Designing a minibinder against a strand edge of Kocuria marina acyl-CoA thioesterase

An exposed beta strand poses a chemical problem in two parts. Its backbone offers hydrogen bonds to almost any well-aligned partner strand, so recognition must also come from side chains, which here had to suit a mixture of charged, polar and aromatic neighbours. The target was the acyl-CoA thioesterase of Kocuria marina, possibly just one domain of it, and the binder was a 69-residue miniprotein. All structures and binding effects described here were computed, and none was measured.

Target sequence: MEQRRATTQSSYRGRVAWVDTDAGGRIHHTAVFRWAEIVEHSLFRRIRPGFEAAVFPRRSVEATYHSVLVFDDEFEVLLWVGCVGRTSVTFVWEVRSGGVLCVEGRHTAVHVDAAGKPAPLPTWLRKGLEKEAHQVASAHGSESSEYAPDDRGGRGPDTPDEFTEAVT

Starting binder: MRDLKGKKVDEITLYKEDGYKFAEVEWKDGNRQLTTLFMFPDSVSYDEIEKYVRDKFGLTDDDIKVIRQ

Folding the sequences together gives this model.
């Protein structure tokens, strides 16, 4: 169990609680962001056991809602690495219930130094994130060849929208 | 995650909740009606958020309904 989950997509299984919902029992639109954060933290711990990844402020979050989730629905969140930039990483995630895609989203986390300014990803973290992205591409049979951030021209995934084909 | 460029946007709603600002966008992909939510720190202005959303969808049309709450 541990080996397979450590080498594939990060996931989280849950059940919609009342705290996740509005008065009508439908999820708060932001509940999925908290669930994705849980999976993201698990991915960071897999890269380095014992690592606490609480220090990545988000640059942006977006989510597209396809189907409703309500109180007591069982769900699974799948999260993978989309793009690894010089100072940032973009995670892509899906929330599914009964095999149905309910929400899909992404968010970009920015590594910061002690003064709160964007700083290059530590080498061990960059390598771990790139390995995670590489494994996802292989598992999905991705045709994209530009997963690695070494593009010789100094271009990194910090440039918007250049790696979307490789992540799906 | 699908590319949002060129999709038909029906409405953009900008609002603040729980210390964050949001853009809720209603749009169509063929015959499907979809909703996309963007979340920003409270320090980002509604003008900046609207510009971000318009750029993300590739919008150049001024007749899109925009609601600021």
């Amino acid at each position: 169990m541990e080996q397979r989950r450590a080498t594939t997509q990060s996931s989280y299984r849950g059940r919609v609680a009342w705290v996740d919902t509005d008065a009508g029992g439908r999820i708060h639109h932001t509940a999925v962001f908290r669930w994705a954060e849980i999976v993201e933290h698990s991915l960071f711990r897999r890269i380095r056991p014992g690592f606490e990844a609480a220090v990545f402020p988000r640059r942006s979050v977006e989510a597209t809602y396809h189907s409703v989730l309500v109180f007591d629905d069982e769900f699974e969140v799948l999260l993978w690495v989309g793009c690894v930039g010089r100072t940032s990483v973009t995670f892509v995630w899906e929330v599914r219930s009964g095999g149905v895609l309910c929400v899909e989203g992404r968010h970009t986390a920015v590594h910061v130094d002690a003064a709160g300014k964007p700083a290059p990803l530590p080498t061990w973290l960059r390598k771990g994130l790139e390995k995670e992205a590489h494994q996802v591409a292989s598992a999905h049979g991705s045709e994209s060849s530009e997963y690695a951030p070494d593009d010789r021209g100094g271009r990194g995934p910090d440039t918007p929208d250049e790696f979307t084909e490789a992540v799906t | 995650m699908r590319d949002l460029k060129g999709k038909k946007v029906d409405e953009i709603t900008l609002y603040k909740e729980d210390g964050y600002k949001f853009a809720e966008v209603e749009w169509k992909d063929g015959n499907r009606q979809l909703t996309t939510l963007f979340m920003f720190p409270d320090s980002v202005s509604y003008d900046e958020i609207e510009k971000y959303v318009r750029d993300k969808f590739g919008l150049t049309d001024d007749d899109i309904k925009v609601i600021r709450q």

In the starting model, the binder's third strand ran along the target's strand, with binder Thr35, Leu37 and Met39 making backbone hydrogen bonds to target Tyr65, Ala63 and Val61, respectively. Binder Arg2 and Lys56 formed salt bridges with target Glu104 and Glu62. A script chose the edits, all in the binder, and each step was judged against the baseline, the best design up to that point.

In the first step, p.Met1Lys and p.Phe38Lys were predicted to lower binding sharply. Binder Met1, at the N-terminus, had rested on target Glu62, Glu104, Gly105 and Arg106, while Phe38 in the third strand also lay against that Glu62. The variant could not be placed reliably. Lysine might seem a natural partner for glutamates, but lost nonpolar packing may have outweighed any attraction.

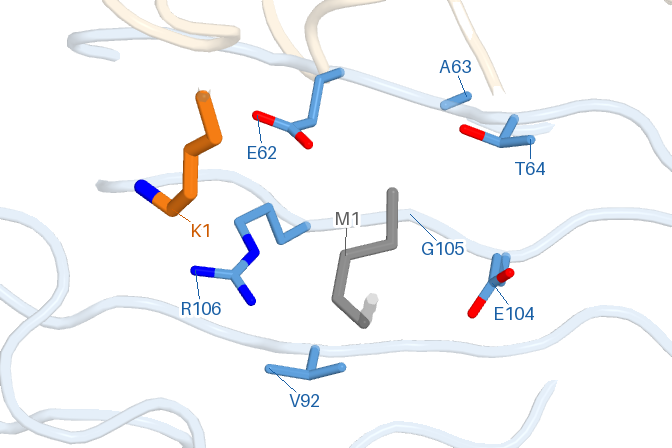
The p.Met1Lys edit near target Glu62, Glu104 and Arg106, overlaid on the earlier pose, with the old side chain gray, the new one orange and target residues blue. Dashes in these pictures mark polar contacts in a single prediction; only those that persist from model to model count as bonds in the text.

The variant with p.Tyr15Gln and p.Thr36Ser, set against the baseline, was a weaker predicted binder. Tyr15 in the binder's first strand had both touched and hydrogen-bonded to target His29, and binder Thr36 had hydrogen-bonded to target Thr64. No dependable pose emerged. Both replacements could still form hydrogen bonds, so the missing ring or threonine's preference for strands may have mattered.

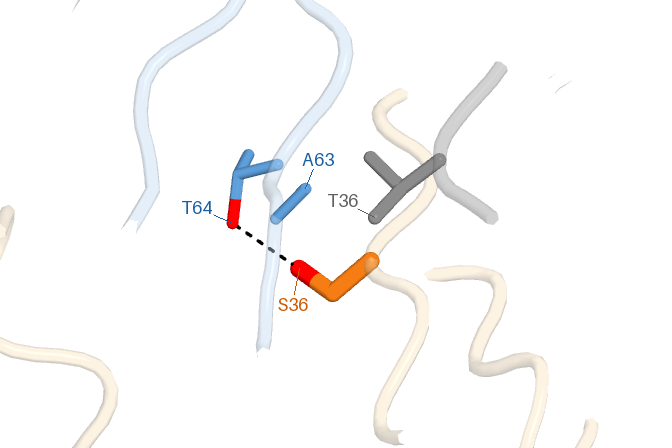
The p.Thr36Ser edit beside target Ala63 and Thr64.

When p.Phe22Asn was applied, predicted binding persisted about unchanged. Phe22 in the binder's second strand had leaned on target Thr30, whereas asparagine found no lasting partner. That contact appeared dispensable, but the edit offered no gain and was not kept.

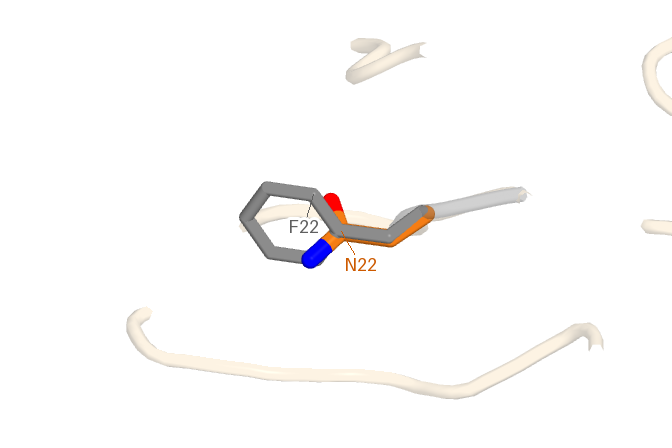
The p.Phe22Asn edit, with the old binder overlaid on the new pose and no target residue near enough to draw.

Next, p.Leu4Phe and p.Glu24Met were predicted to raise binding greatly, and both entered the baseline. In the binder's N-terminal loop, Leu4 had only grazed target Glu62, while Phe4 packed against it, plausibly because a broad ring better covers the glutamate's methylene groups. Position 24, in the second strand, made no stable target contact before or after. The contacts pointed to Phe4, but this step could not apportion the credit.

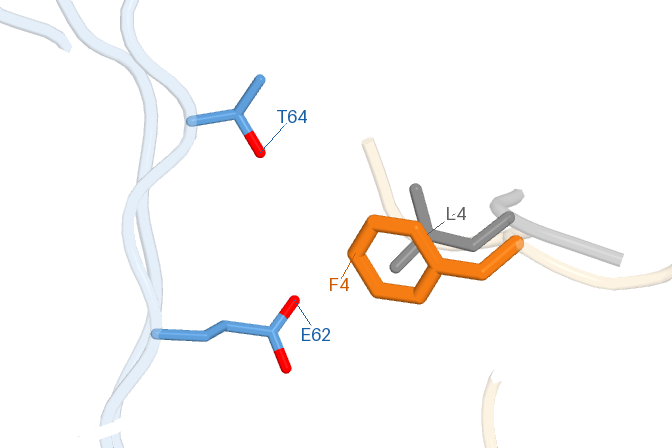
The p.Leu4Phe edit beside target Glu62 and Thr64.

The variant with p.Arg32Asp and p.Leu34Val was a far weaker predicted binder than the baseline. Both edits lay in the third strand. Binder Arg32 had hydrogen-bonded to target His66, which the short aspartate no longer did, and valine, like leucine, only brushed target Thr64, Tyr65 and His66. The salt bridge from binder Lys56 to target Glu62 also vanished, suggesting a disturbance beyond the edited positions.

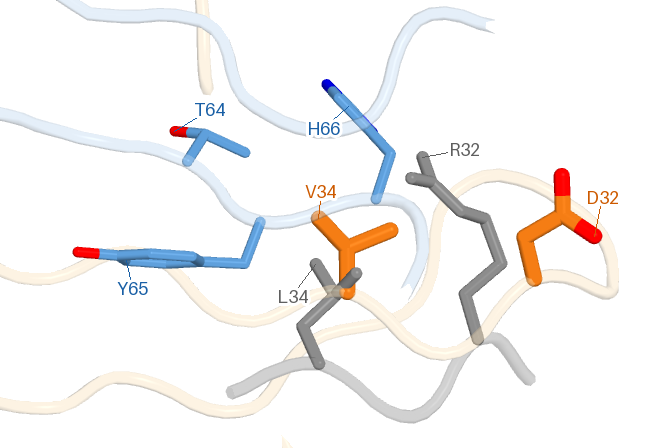
The p.Arg32Asp and p.Leu34Val edits beside target Thr64, Tyr65 and His66.

With p.Pro41Ser applied, binding was expected to strengthen, and the edit was carried forward. Proline, in the loop after the binder's third strand, had made no regular target contact, and serine just skimmed target Glu165. Farther away, binder Leu34 now packed against target His66. Releasing proline's backbone constraint may have let the strand settle more closely.

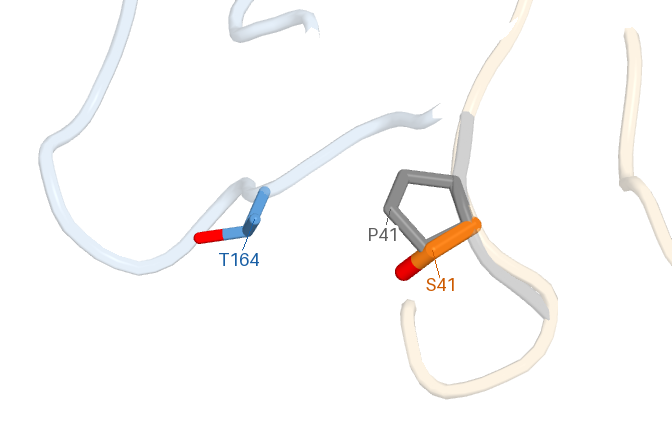
The p.Pro41Ser edit near target Thr164, with the old binder overlaid on the new pose.

In the following step, p.Glu17Arg kept predicted binding about steady and was not adopted. Glu17 in the binder's first strand had hydrogen-bonded to target His28, whereas arginine held no contact. The binder shifted, and its Tyr52 left target Phe163. Neither interaction seemed essential.

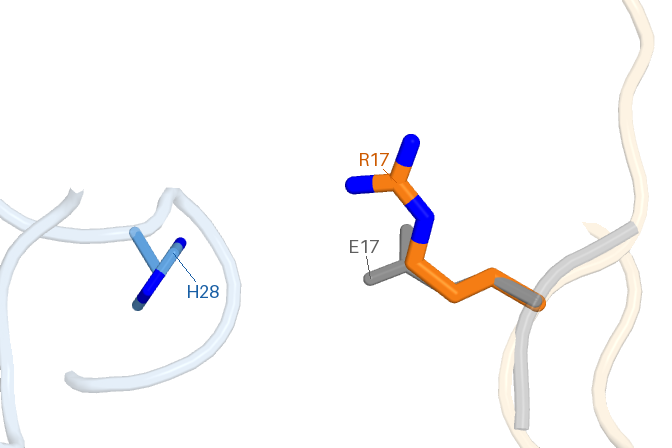
The p.Glu17Arg edit beside target His28.

Compared with the baseline, the variant with p.Met39Asn and p.Glu48Asn was a much weaker binder in the prediction. Binder Met39 had nestled against target Phe33, Val61 and Val167, while Glu48 in the binder's helix had sat near the like charge of target Glu162. The model gave no trustworthy placement. Any relief of repulsion was probably outweighed by putting a short polar amide against a hydrophobic patch.

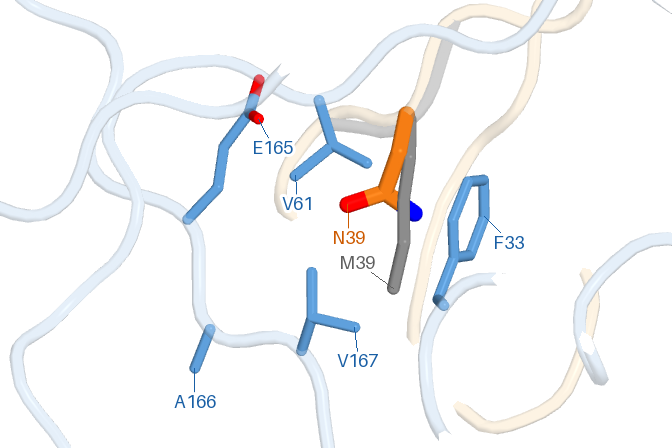
The p.Met39Asn edit near target Phe33, Val61 and Val167, overlaid on the earlier pose.

When p.Glu17Pro and p.Arg32Glu were applied, binding was expected to weaken. Binder Pro17 lost the hydrogen bond to target His28, but binder Glu32 retained one to target His66, and binder Arg2 gained contact with that histidine. Since the His28 bond had been lost harmlessly before, proline's disruption of a strand or the charge reversal at position 32 seemed a likelier cause.

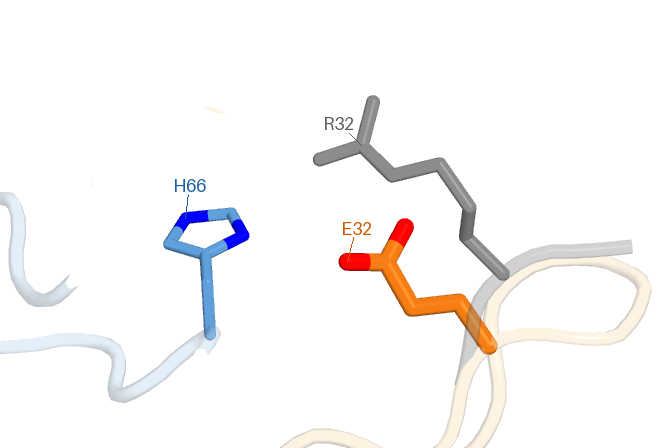
The p.Arg32Glu edit beside target His66.

Here p.Val44Glu and p.Tyr52Lys lowered predicted binding. The binder's loop residue Val44 and helix residue Tyr52 had both rested on Phe163 in the target's C-terminal tail, with the tyrosine also touching target Asp158. Neither charged replacement held a contact, the binder moved, and its Phe40 also left Phe163. Dismantling this nonpolar cluster may have been the cost, although the edits could also have unsettled the binder's own fold.

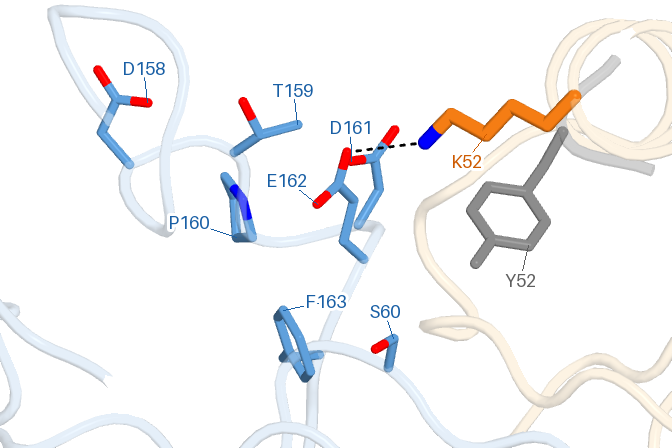
The p.Tyr52Lys edit beside the target's tail, including Asp158 and Phe163.

The p.Leu34Ala variant, set against the baseline, was a poorer predicted binder. Binder Leu34 had by then packed on target Thr64 and His66, which alanine hardly reached, and the hydrogen bond from binder Arg32 to target His66 disappeared too. Leucine's length probably supported this end of the strand pairing, a reading consistent with the earlier valine variant.

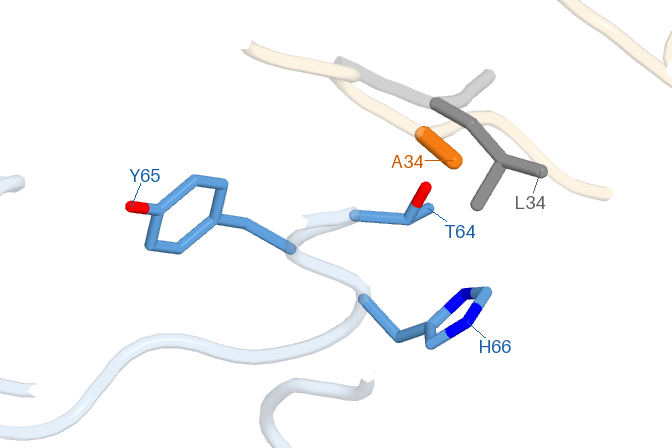
The p.Leu34Ala edit beside target Thr64, Tyr65 and His66.

Once p.Leu37Met was applied, modelled binding weakened. Binder Leu37 had packed against target His29 and Phe33. Methionine preserved the backbone bond to target Ala63 and the His29 contact but traded Phe33 for Tyr65, while binder Phe40 and Tyr52 came away from target Phe163. Hydrophobicity alone appeared insufficient, and leucine's branched shape probably fitted better.

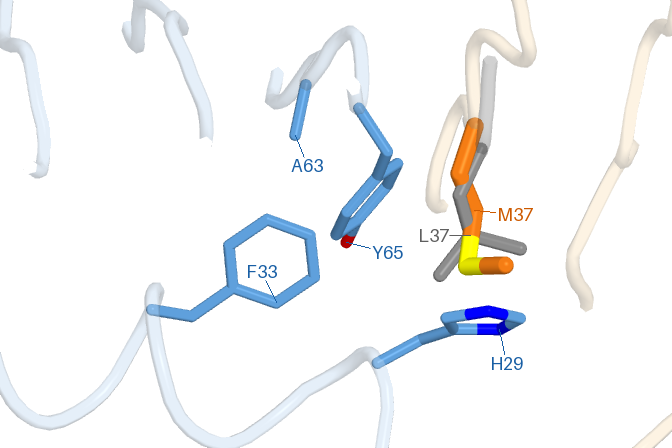
The p.Leu37Met edit among target His29, Phe33, Ala63 and Tyr65.

At the same position, p.Leu37Lys was predicted to lower binding severely. The leucine's contacts with target His29, Phe33 and Ala63 gave way to a complex with no reliable pose. Lysine is unbranched like methionine and adds a charge that would be costly to bury, which could explain the larger loss.

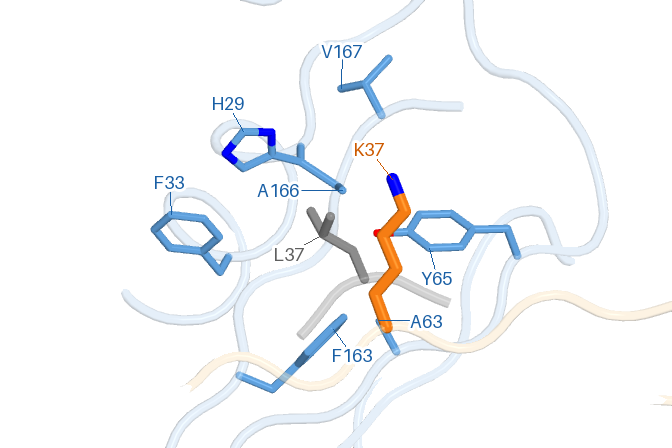
The p.Leu37Lys edit with target His29, Phe33, Ala63, Tyr65 and nearby tail residues.

The variant with p.Gln33Glu and p.Asp55Lys was a stronger predicted binder than the baseline and replaced it. Neither position, one in the binder's third strand and one in its helix, made a persistent target contact before or after, and binder Tyr52 lost its packing on target Phe163. The contacts did not explain the gain.

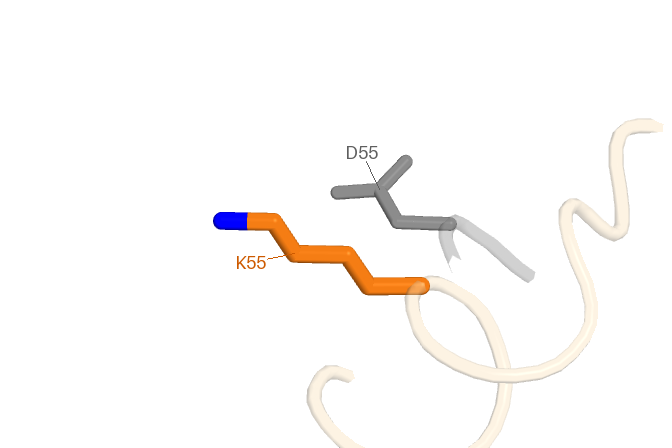
The p.Asp55Lys edit, with no target residue near enough to draw.

With p.Phe38Ile applied, binding was predicted to weaken. Isoleucine still packed on target Glu62, as the binder's phenylalanine had, and binder Val44 gained contact with target Phe163. The contacts gave no clear reason for the decline, though a flat ring may cover the glutamate better than a smaller aliphatic group.

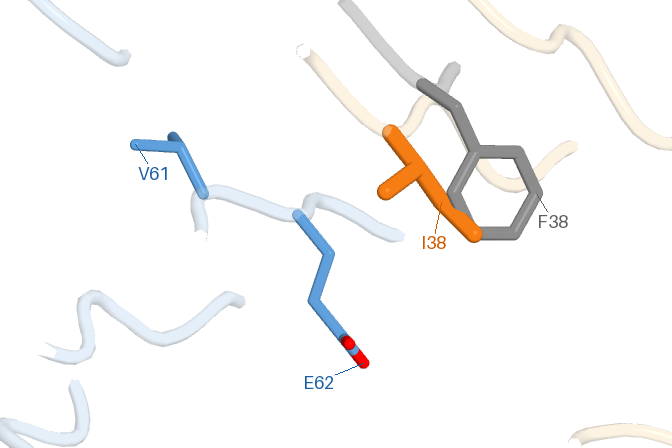
The p.Phe38Ile edit beside target Val61 and Glu62.

In another step, p.Leu37Lys and p.Phe40Tyr lowered predicted binding steeply. Binder Lys37 kept the backbone bond to target Ala63 and touched target His29 and Tyr65 but, like methionine, missed Phe33. Binder Phe40 had no stable contact in this baseline, and tyrosine only grazed target Phe163. The pose shifted, and binder Leu34 gained packing on target Thr64. Lysine's earlier result alone made it the likelier cause.

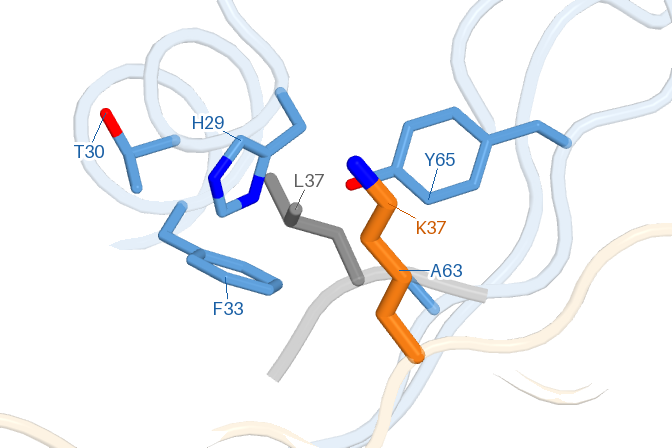
The p.Leu37Lys edit among target His29, Thr30, Phe33, Ala63 and Tyr65.

The variant with p.Arg2Lys and p.Phe40Ser, measured only against the computed baseline, was a far weaker predicted binder. Binder Arg2 had formed a salt bridge with target Glu104, while binder Phe40 had no regular partner on the target. The variant's placement was too uncertain to interpret. Lysine may have been a poor substitute for arginine's broad guanidinium group, or serine may have removed packing within the binder.

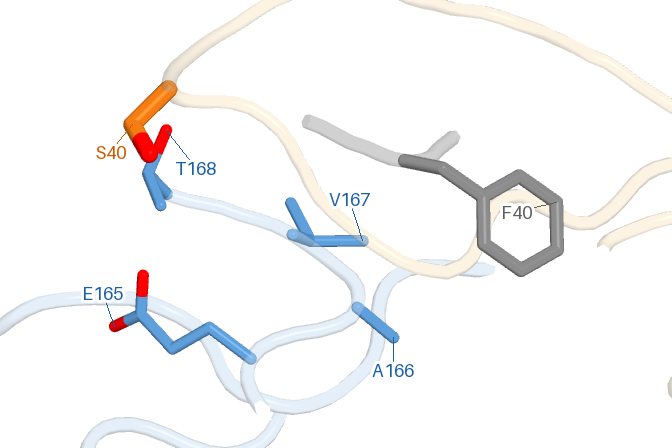
The p.Phe40Ser edit near target Glu165 to Thr168, overlaid on the earlier pose.

When p.Met24His was applied, expected binding weakened. Binder Met24 had by then come to brush target His29, and histidine lost even that light touch. So small a contact hardly explained the result, but it hinted that methionine had contributed to the earlier gain alongside Phe4.

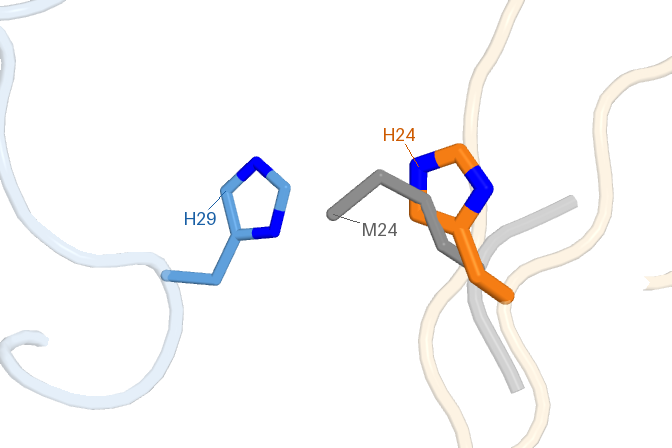
The p.Met24His edit beside target His29.

Here p.Met39Leu and p.Phe40Met reduced predicted binding. Binder Leu39 kept the backbone bond to target Val61 and the packing on target Phe33 and Val61, but lost target Val167, which binder Met40 merely skimmed. Methionine's reach at position 39 may have mattered, although the loss of the neighbouring ring could equally have contributed.

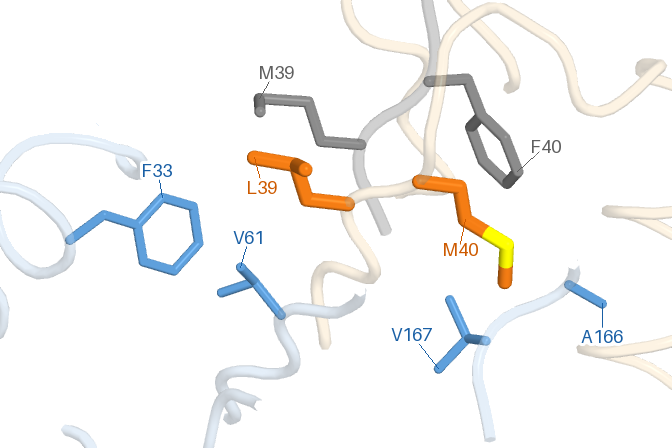
The p.Met39Leu and p.Phe40Met edits beside target Phe33, Val61, Ala166 and Val167.

The best design overall carried p.Leu4Phe, p.Glu24Met, p.Gln33Glu, p.Pro41Ser and p.Asp55Lys. It was predicted to bind far better than the starting design, and its interface was modelled with confidence.

Final binder: MRDFKGKKVDEITLYKEDGYKFAMVEWKDGNRELTTLFMFSDSVSYDEIEKYVRKKFGLTDDDIKVIRQ

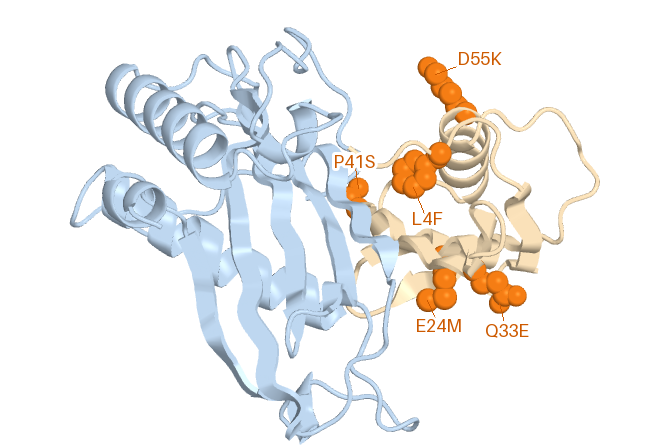
The whole final complex, with the target pale blue, the binder pale orange and side chains that differ from the start as orange spheres.

The predictions favored a binder that paired its third strand with target Val61, Ala63 and Tyr65 and surrounded that pairing with well-fitted nonpolar side chains. The clearest preferences were for leucine at binder position 37 against target His29 and Phe33, leucine at 34 against target His66, and phenylalanine at 38 over target Glu62. Serine was favored over proline at 41, and methionine over histidine at 24. Paired edits gave less direct support to the binder's Phe4 over target Glu62, Met39 against target Phe33, Val61 and Val167, Thr36 at target Thr64, and Arg2 and Arg32 at target Glu104 and His66. Binder Glu17 and Phe22 appeared more open to change.

The predictions disfavored lysine or methionine at binder position 37 and smaller side chains at 34 and 38. More tentatively, they argued against a polar residue at 39, an acid at 32, proline at 17, replacing Phe40, and swapping nonpolar contacts for charges, even beside the target's acidic residues.